# Designing a nanobody against ribosomal protein L22

The target was 50S ribosomal protein L22 from Thermoproteaceae: MPSPLVLHRLLAVRSLALRRGVWFRVRPAARALIDAVIIHLRRGGRVKSPALIDALKRAVEEALSLAAPLRVKAKALGYAIAAKLGITVDEERAIALGIQWINTPKRYRGEMLLTWTVAP

The starting nanobody, numbered sequentially along its chain, was: QVQLQESGGGLVQPGGSLRLSCSASGSSISNYIMGWYRQALGKQRELVANINNPGVTYYIDSVKGRFTISRDNAKNMVYLQMNSLKPEDTAVYFCNAFRIKNGGRPGLEDYWGQGTQVTVSS

The predicted pose of the binder on its target:
């Protein structure tokens, strides 16, 4: 992508993550990379290294994933949970499962999975 | 084995309030994730709110601060208090109970009521 388009995208991703209150949940290394590349591009620089481009893509994907609406995150997670449990769900059920997983405190998630897989 | 029956719908002016009730029979709802969904004319059914076994609630953004889901496991009831109603809240509202199947092979139990109409109009 041309550098002005890349710069605009990075600024938009960073701005979205800040507005959603999740920027500081992005790994420190990923935040630092995005910020450093923004500065570099503003100074007229370019990003040419394939390794740097790949790392930047991963950092952007992390920020976008955290900024995604809860329903989108819940859907993906719900399908993953269903697959792990060997059950088939539609989109509505996937969203509801994912929401319940996200809303369950981390310390209780093991019990929740056990309850789902162990029948009385 | 769970039968759900919604009630409390009706016609209300913008800014008004309604309380929807969902009466469950056949089995206790205590182990189910309970939810309210709505379907407006010509639109796909959408989740409005749900509540899990520990009582943790979720609301879609358009109803946050206006709607409250609650459950009374002793009475086998689920409620949706709807305040500050808007024309865009007009829909058929459905009660839902679902869980991962207890006993035997893993599976899904998923039960729906017949729905109750909510109309918000001048």
């Amino acid at each position: 992508m041309p550098s002005p388009l890349v710069l605009h995208r990075l600024l938009a991703v960073r701005s979205l993550a800040l507005r959603r209150g999740v920027w500081f949940r992005v790994r420190p290394a990923a935040r630092a990379l995005i910020d450093a590349v923004i500065i570099h591009l503003r100074r007229g620089g370019r990003v040419k290294s394939p390794a740097l481009i790949d790392a930047l893509k991963r950092a952007v994907e992390e920020a976008l994933s955290l900024a995604a609406p809860l329903r989108v995150k819940a859907k993906a997670l719900g399908y993953a949970i269903a697959a792990k449990l060997g059950i088939t769900v539609d989109e509505e059920r996937a969203i509801a499962l994912g929401i319940q997983w996200i809303n369950t405190p981390k310390r209780y998630r093991g019990e929740m999975l056990l309850t789902w897989t162990v029948a009385p | 084995q769970v039968q759900l029956q919604e009630s409390g719908g009706g016609l209300v002016q913008p800014g008004g309030s309604l309380r929807l009730s969902c009466s469950a029979s056949g089995s206790s709802i205590s182990n189910y994730i309970m939810g309210w969904y709505r379907q407006a004319l010509g639109k796909q059914r959408e989740l409005v709110a749900n509540i899990n076994n520990p009582g943790v609630t979720y609301y879609i953004d358009s109803v946050k601060g206006r709607f409250t889901i609650s459950r009374d496991n002793a009475k086998n009831m689920v409620y949706l208090q709807m305040n500050s109603l808007k024309p865009e809240d007009t829909a058929v509202y459905f009660c839902n109970a679902f869980r991962i199947k207890n006993g035997g092979r893993p599976g899904l139990e998923d039960y729906w009521g017949q729905g109750t109409q909510v109309t918000v109009s001048s």

All structures and binding effects described here were predicted by computation, not measured.

## Step 1

The first replacements were I to T at position 33 (CDR1), P to I at 54 (CDR2) and R to K at 105 (CDR3). Only I33 had a steady contact, against target Q100.

The variant was expected to be a weaker binder than its parent, the starting design. It had no reliable modelled pose, so the cause remained unclear.

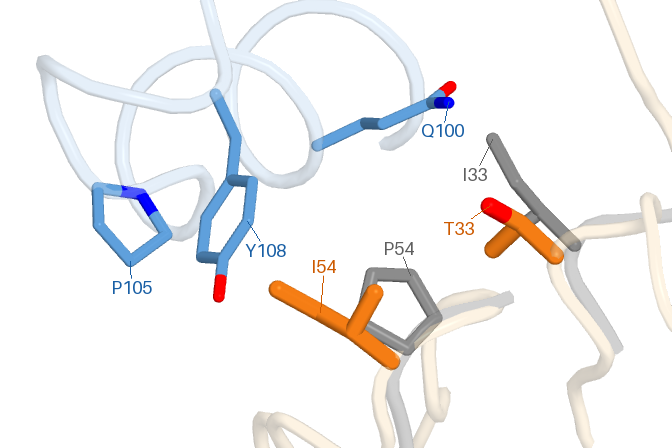
Replacements at 33 and 54 near target Q100, P105 and Y108, with old side chains gray, new ones orange and target residues blue. In every panel, a dashed line is a polar contact in that particular model; some don't hold up in repeat predictions, and the text doesn't count them.

## Step 2

This step combined I to N at position 33, N to H at 50 (CDR2) and I to L at 100 (CDR3). Binder N50 had hydrogen-bonded to target Q100 beside I33, while I100 lay against target L85, L97 and W116.

These replacements were expected to reduce affinity. The complex could not be modelled confidently, but disturbing both polar and hydrophobic contacts may have been costly.

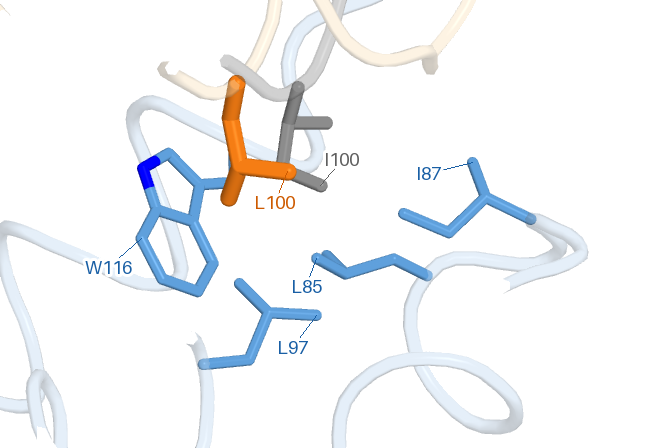
I to L at position 100, with target L85, I87, L97 and W116.

## Step 3

Next came P to L at position 54, Y to F at 58 (CDR2) and G to E at 103 (CDR3). Binder P54 had no lasting partner, Y58 rested on target L70 and I99, and G103 grazed target A119 and P120.

A stronger binder was expected, and it became the parent. L54 reached target E111 and M112, F58 kept the ring's contacts, and E103 found no steady partner. Binder N52 and N53 gained hydrogen bonds to target T104 and T115, respectively. Broader CDR2 contact probably helped, though no replacement was tested alone.

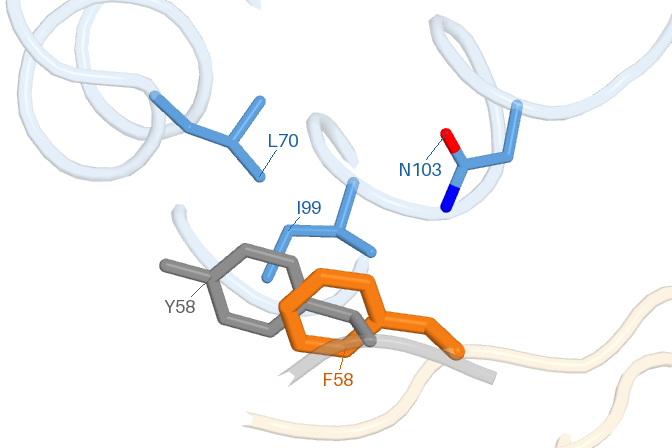
Y to F at position 58, with target L70, I99 and N103.

## Step 4

The replacements were N to A at position 31 (CDR1), I to T at 33 and K to L at 101 (CDR3). Binder I33 now touched target Q100 and W116. N31 brushed target T115 and W116, and K101 brushed W116 and T117.

The combination was expected to reduce affinity. Without a dependable pose, the loss could not be traced to any one replacement.

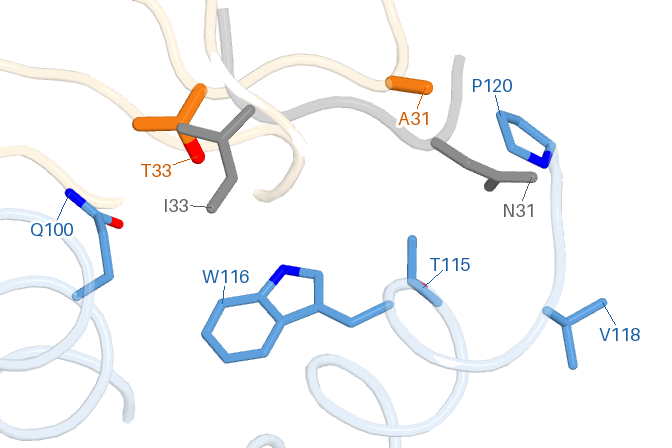
Replacements at 31 and 33, with target Q100, T115 and W116.

## Step 5

I to Q at position 33 accompanied two CDR3 replacements, N to T at 102 and L to N at 108. The old residues had touched target Q100 and W116, T117, and R93, respectively.

A much weaker binder was expected. Its placement was uncertain, but polar N108 may have been a poor cover for the hydrocarbon stem of target R93.

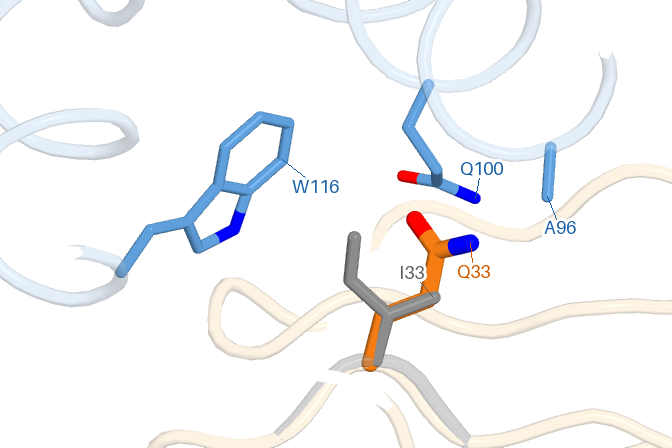
I to Q at position 33, laid onto the parent's pose, with target A96, Q100 and W116.

## Step 6

This step made N to A at position 31, N to G at 102 and G to S at 107 (CDR3). Binder N102 had leaned on target T117, whereas N31 only skimmed target T115 and W116, and G107 skimmed I87.

Together they were expected to enhance affinity, and all were carried forward. A31 and S107 remained marginal, but G102 formed a backbone-to-backbone hydrogen bond with target T117. Lacking a side chain, glycine plausibly let the two main chains approach.

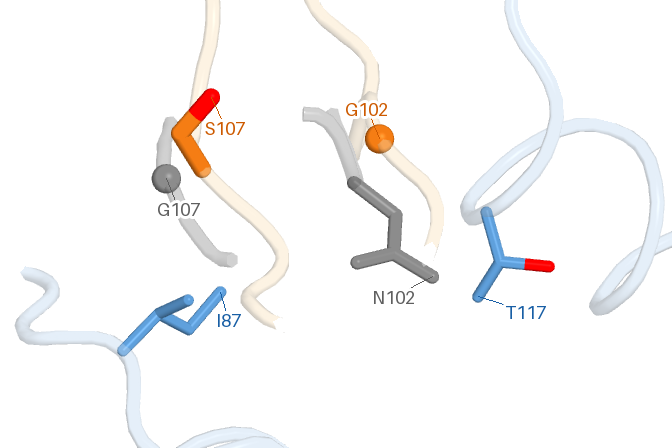
Replacements at 102 and 107, with target I87 and T117.

## Step 7

CDR2 received N to L at position 52 and F to V at 58. Binder N52 had hydrogen-bonded to target Q100 and T104, and F58 had covered target L70 and I99.

Affinity was expected to fall sharply. No trustworthy pose emerged, but leucine's side chain cannot form hydrogen bonds, and valine offers less surface than a ring.

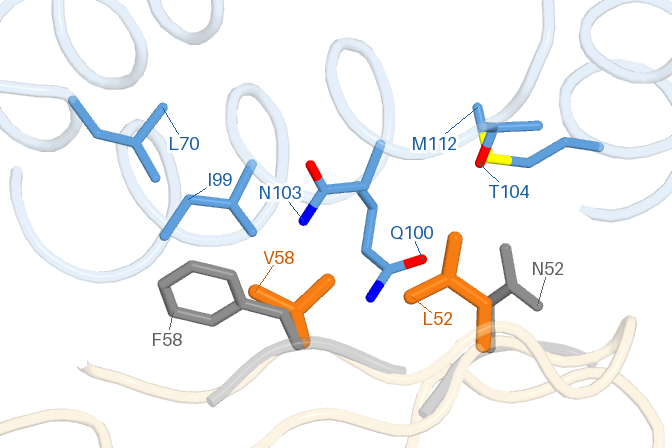
Replacements at 52 and 58, laid onto the parent's pose, with target L70, I99, Q100 and T104.

## Step 8

I to L at position 33 was paired with N to S at 53 (CDR2). Binder I33 had contacted target Q100 and W116, while N53 hydrogen-bonded to target T115.

The pair was expected to reduce affinity greatly. The binding geometry was unresolved, although the shorter serine may have missed asparagine's hydrogen bond.

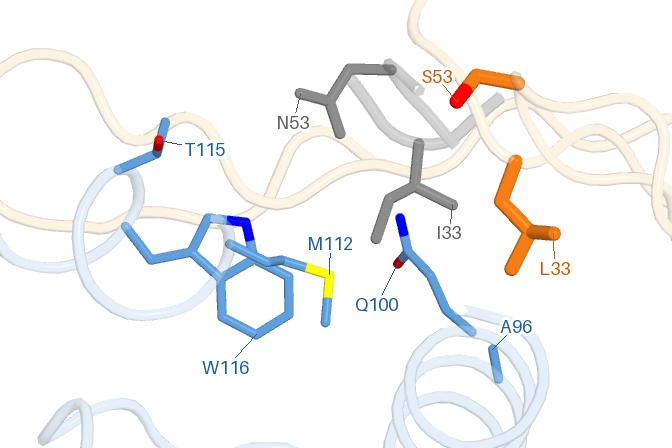
Replacements at 33 and 53, with target Q100, T115 and W116.

## Step 9

The replacements were L to W at position 54 and D to S at 110 (CDR3). Binder L54 had sat against target E111 and M112, and D110 had formed a salt bridge with target R93.

This variant was expected to be a far weaker binder, and it had no credible pose. Neutral serine cannot keep a salt bridge, and tryptophan may have been too bulky.

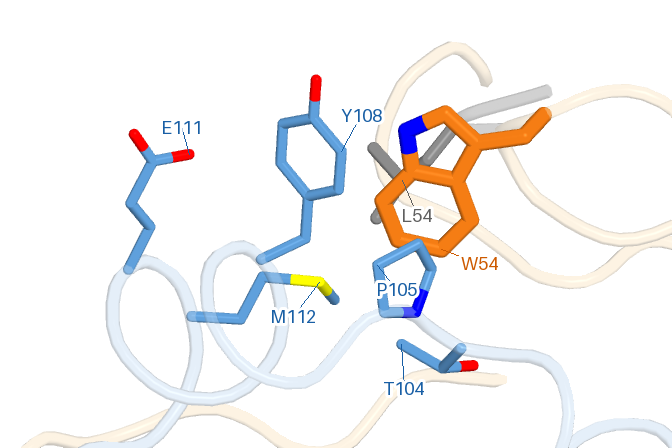
L to W at position 54, with target Y108, E111 and M112.

## Step 10

CDR3 received F to M at position 98 and I to L at 100. Binder F98 had lain on target R93 and A96. I100 had contacted target L85, I87, L97 and W116, and bonded backbone to backbone with T117.

A large reduction in affinity was expected. M98 kept its predecessor's partners and added target L97, but L100 lost L85 and the backbone bond. Isoleucine's branching near the main chain may have mattered, as may the ring at 98.

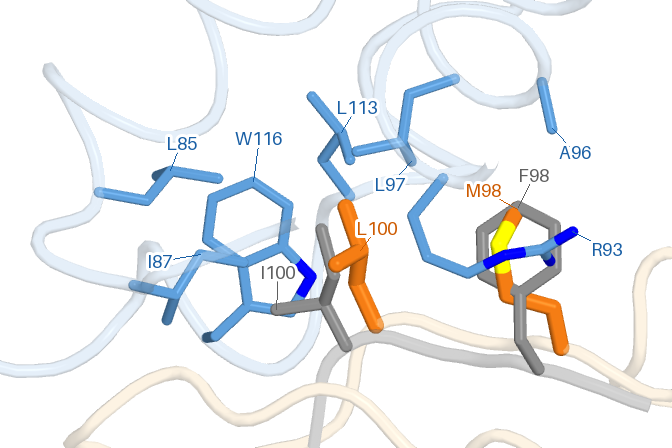
Replacements at 98 and 100, with target L85, I87, R93, A96 and L97.

## Step 11

I to T at position 33 was combined with I to M at 51 (CDR2). Binder I33 had pressed against target Q100 and W116, while I51 hardly reached Q100.

The result was expected to be a much stronger binder and became the parent. Both new residues only grazed target Q100, but other contacts shifted. Binder N52 gained target M112, N53 traded target T115 for a hydrogen bond to the E111 backbone, R99 hydrogen-bonded to target T117, and I100 left target W116.

The benefit therefore seemed indirect, perhaps a resettling of that target loop. Since T33 had also appeared in steps 1 and 4, its effect probably depended on its companions.

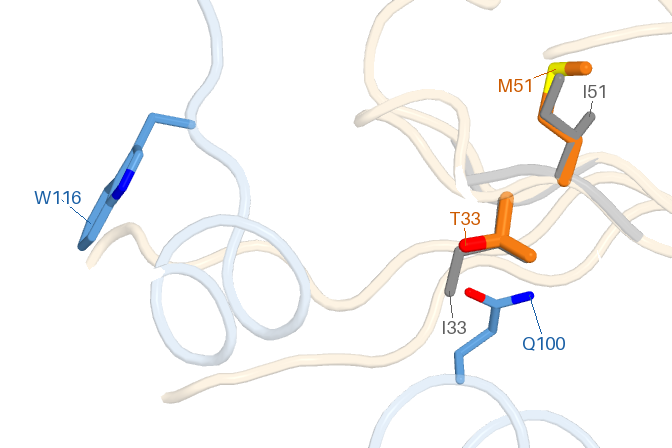
Replacements at 33 and 51, with target Q100 and W116.

## Step 12

This step made F to Y at position 58 and G to T at 102. Binder F58 had rested on target L70 and I99, and G102 now bonded backbone to backbone with target T115.

These were expected to reduce affinity substantially. Y58 kept the same partners, while T102 hydrogen-bonded to target T117 in place of T115. The contacts gained in step 11 disappeared, suggesting that a side chain at 102 hindered that loop arrangement.

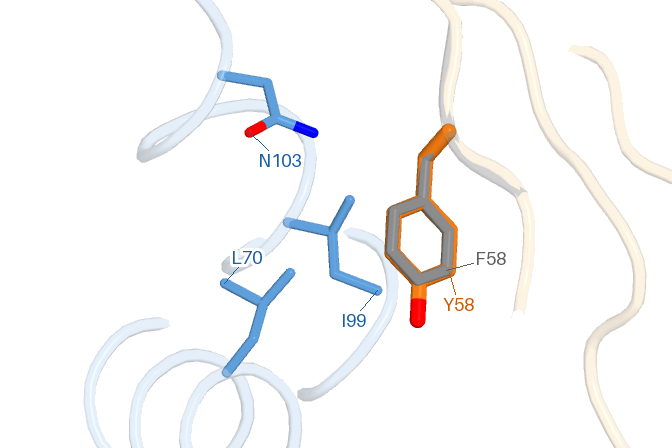
F to Y at position 58, with the parent laid onto the new pose, near target L70, I99 and N103.

## Step 13

The replacements were F to E at position 58, I to M at 100 and S to Y at 107. Binder F58 had covered target L70 and I99, and S107 had brushed I87. I100 had contacted target L85, I87, L97 and L114, and the T115 backbone.

A much weaker binder was expected. The pose was indeterminate, but charged glutamate was probably ill suited to a hydrophobic patch.

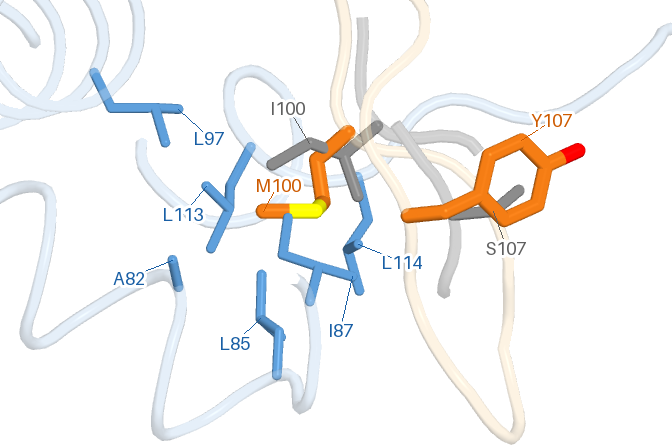
Replacements at 100 and 107, laid onto the parent's pose, with target L85, I87, L97 and L114.

## Step 14

A to V at position 31 came with L to N at 54 and G to S at 102. Binder A31 had skimmed target T115, G102 had bonded to its backbone, and L54 had touched target Y108, E111 and M112.

The set was expected to reduce affinity markedly. The pose shifted: V31 and N54 had no steady partners, S102 bonded to the backbone of target A119, and binder N50 and N52 lost their hydrogen bonds to target Q100. Giving up both the leucine contact and the glycine pairing may have dislodged the nanobody.

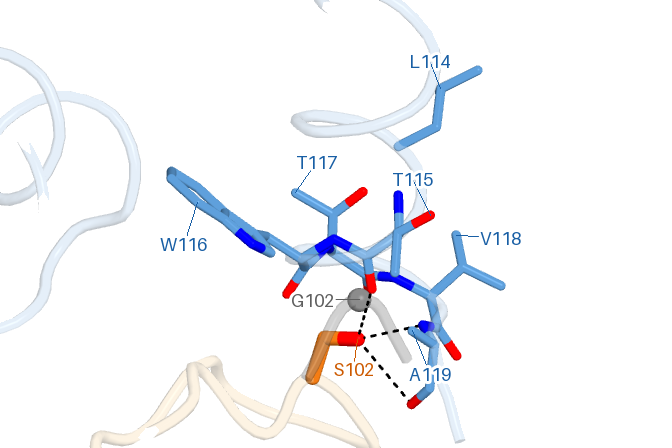
G to S at position 102, with target T115, T117 and A119.

## Step 15

CDR3 received F to Q at position 98, E to M at 103 and L to W at 108. Binder F98 had covered target R93, A96 and L97, and L108 had touched R93. E103 now lay against target W116 and hydrogen-bonded to T117.

The variant was expected to be a far weaker binder. No convincing pose was found, but losing the aromatic ring and glutamate's hydrogen bonding were plausible causes.

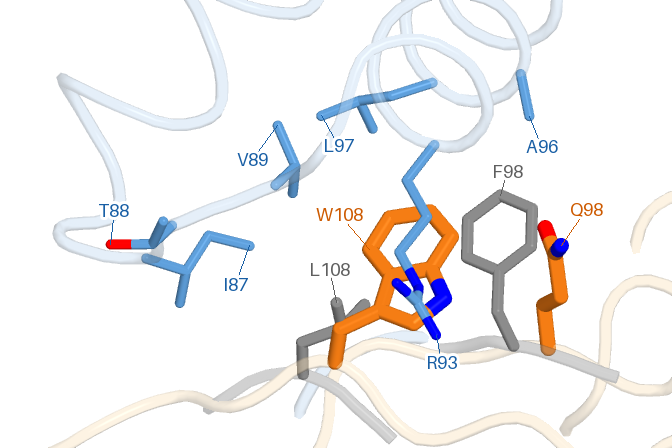
Replacements at 98 and 108, with target I87, R93, A96 and L97.

## What the predictions favored

The best design came from step 11 and also carried the replacements of steps 3 and 6. It had a confidently modelled interface and was expected to be a much stronger binder than the start.

Its sequence was: QVQLQESGGGLVQPGGSLRLSCSASGSSISAYTMGWYRQALGKQRELVANMNNLGVTFYIDSVKGRFTISRDNAKNMVYLQMNSLKPEDTAVYFCNAFRIKGEGRPSLEDYWGQGTQVTVSS

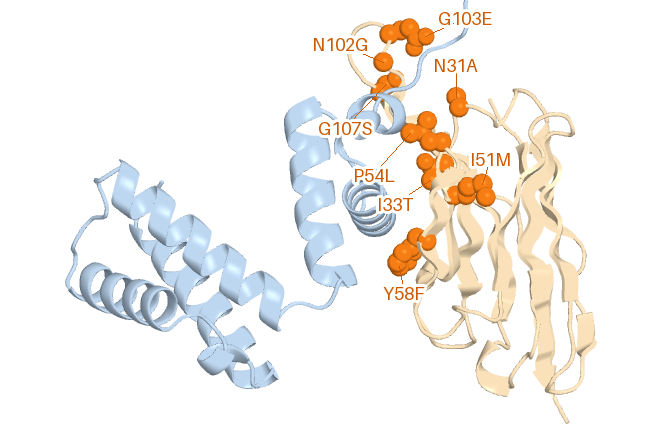
The final complex, with the target pale blue, the binder pale orange and side chains that differ from the start as orange spheres.

The predictions favored hydrophobic side chains at several binder positions: F58 over target L70 and I99, F98 over R93, A96 and L97, I100 among L85, I87, L97 and L114, and L54 against Y108, E111 and M112.

Polar partners complemented them. Binder N50 and N52 hydrogen-bonded to target Q100, and N53 to the E111 backbone. Binder D110 and framework R45 formed salt bridges with target R93 and E92, respectively. The target's T115 to T117 loop paired with the binder's backbone at I100 and G102 and hydrogen-bonded to R99 and E103. T33 with M51 was favored as a pair, despite little direct contact.

The predictions disfavored variants that added a side chain to G102, exchanged I100 even conservatively, removed the rings at 58 or 98, or gave up the CDR2 asparagines or the charge at 110. Because replacements always came in groups, each of these preferences remained an inference.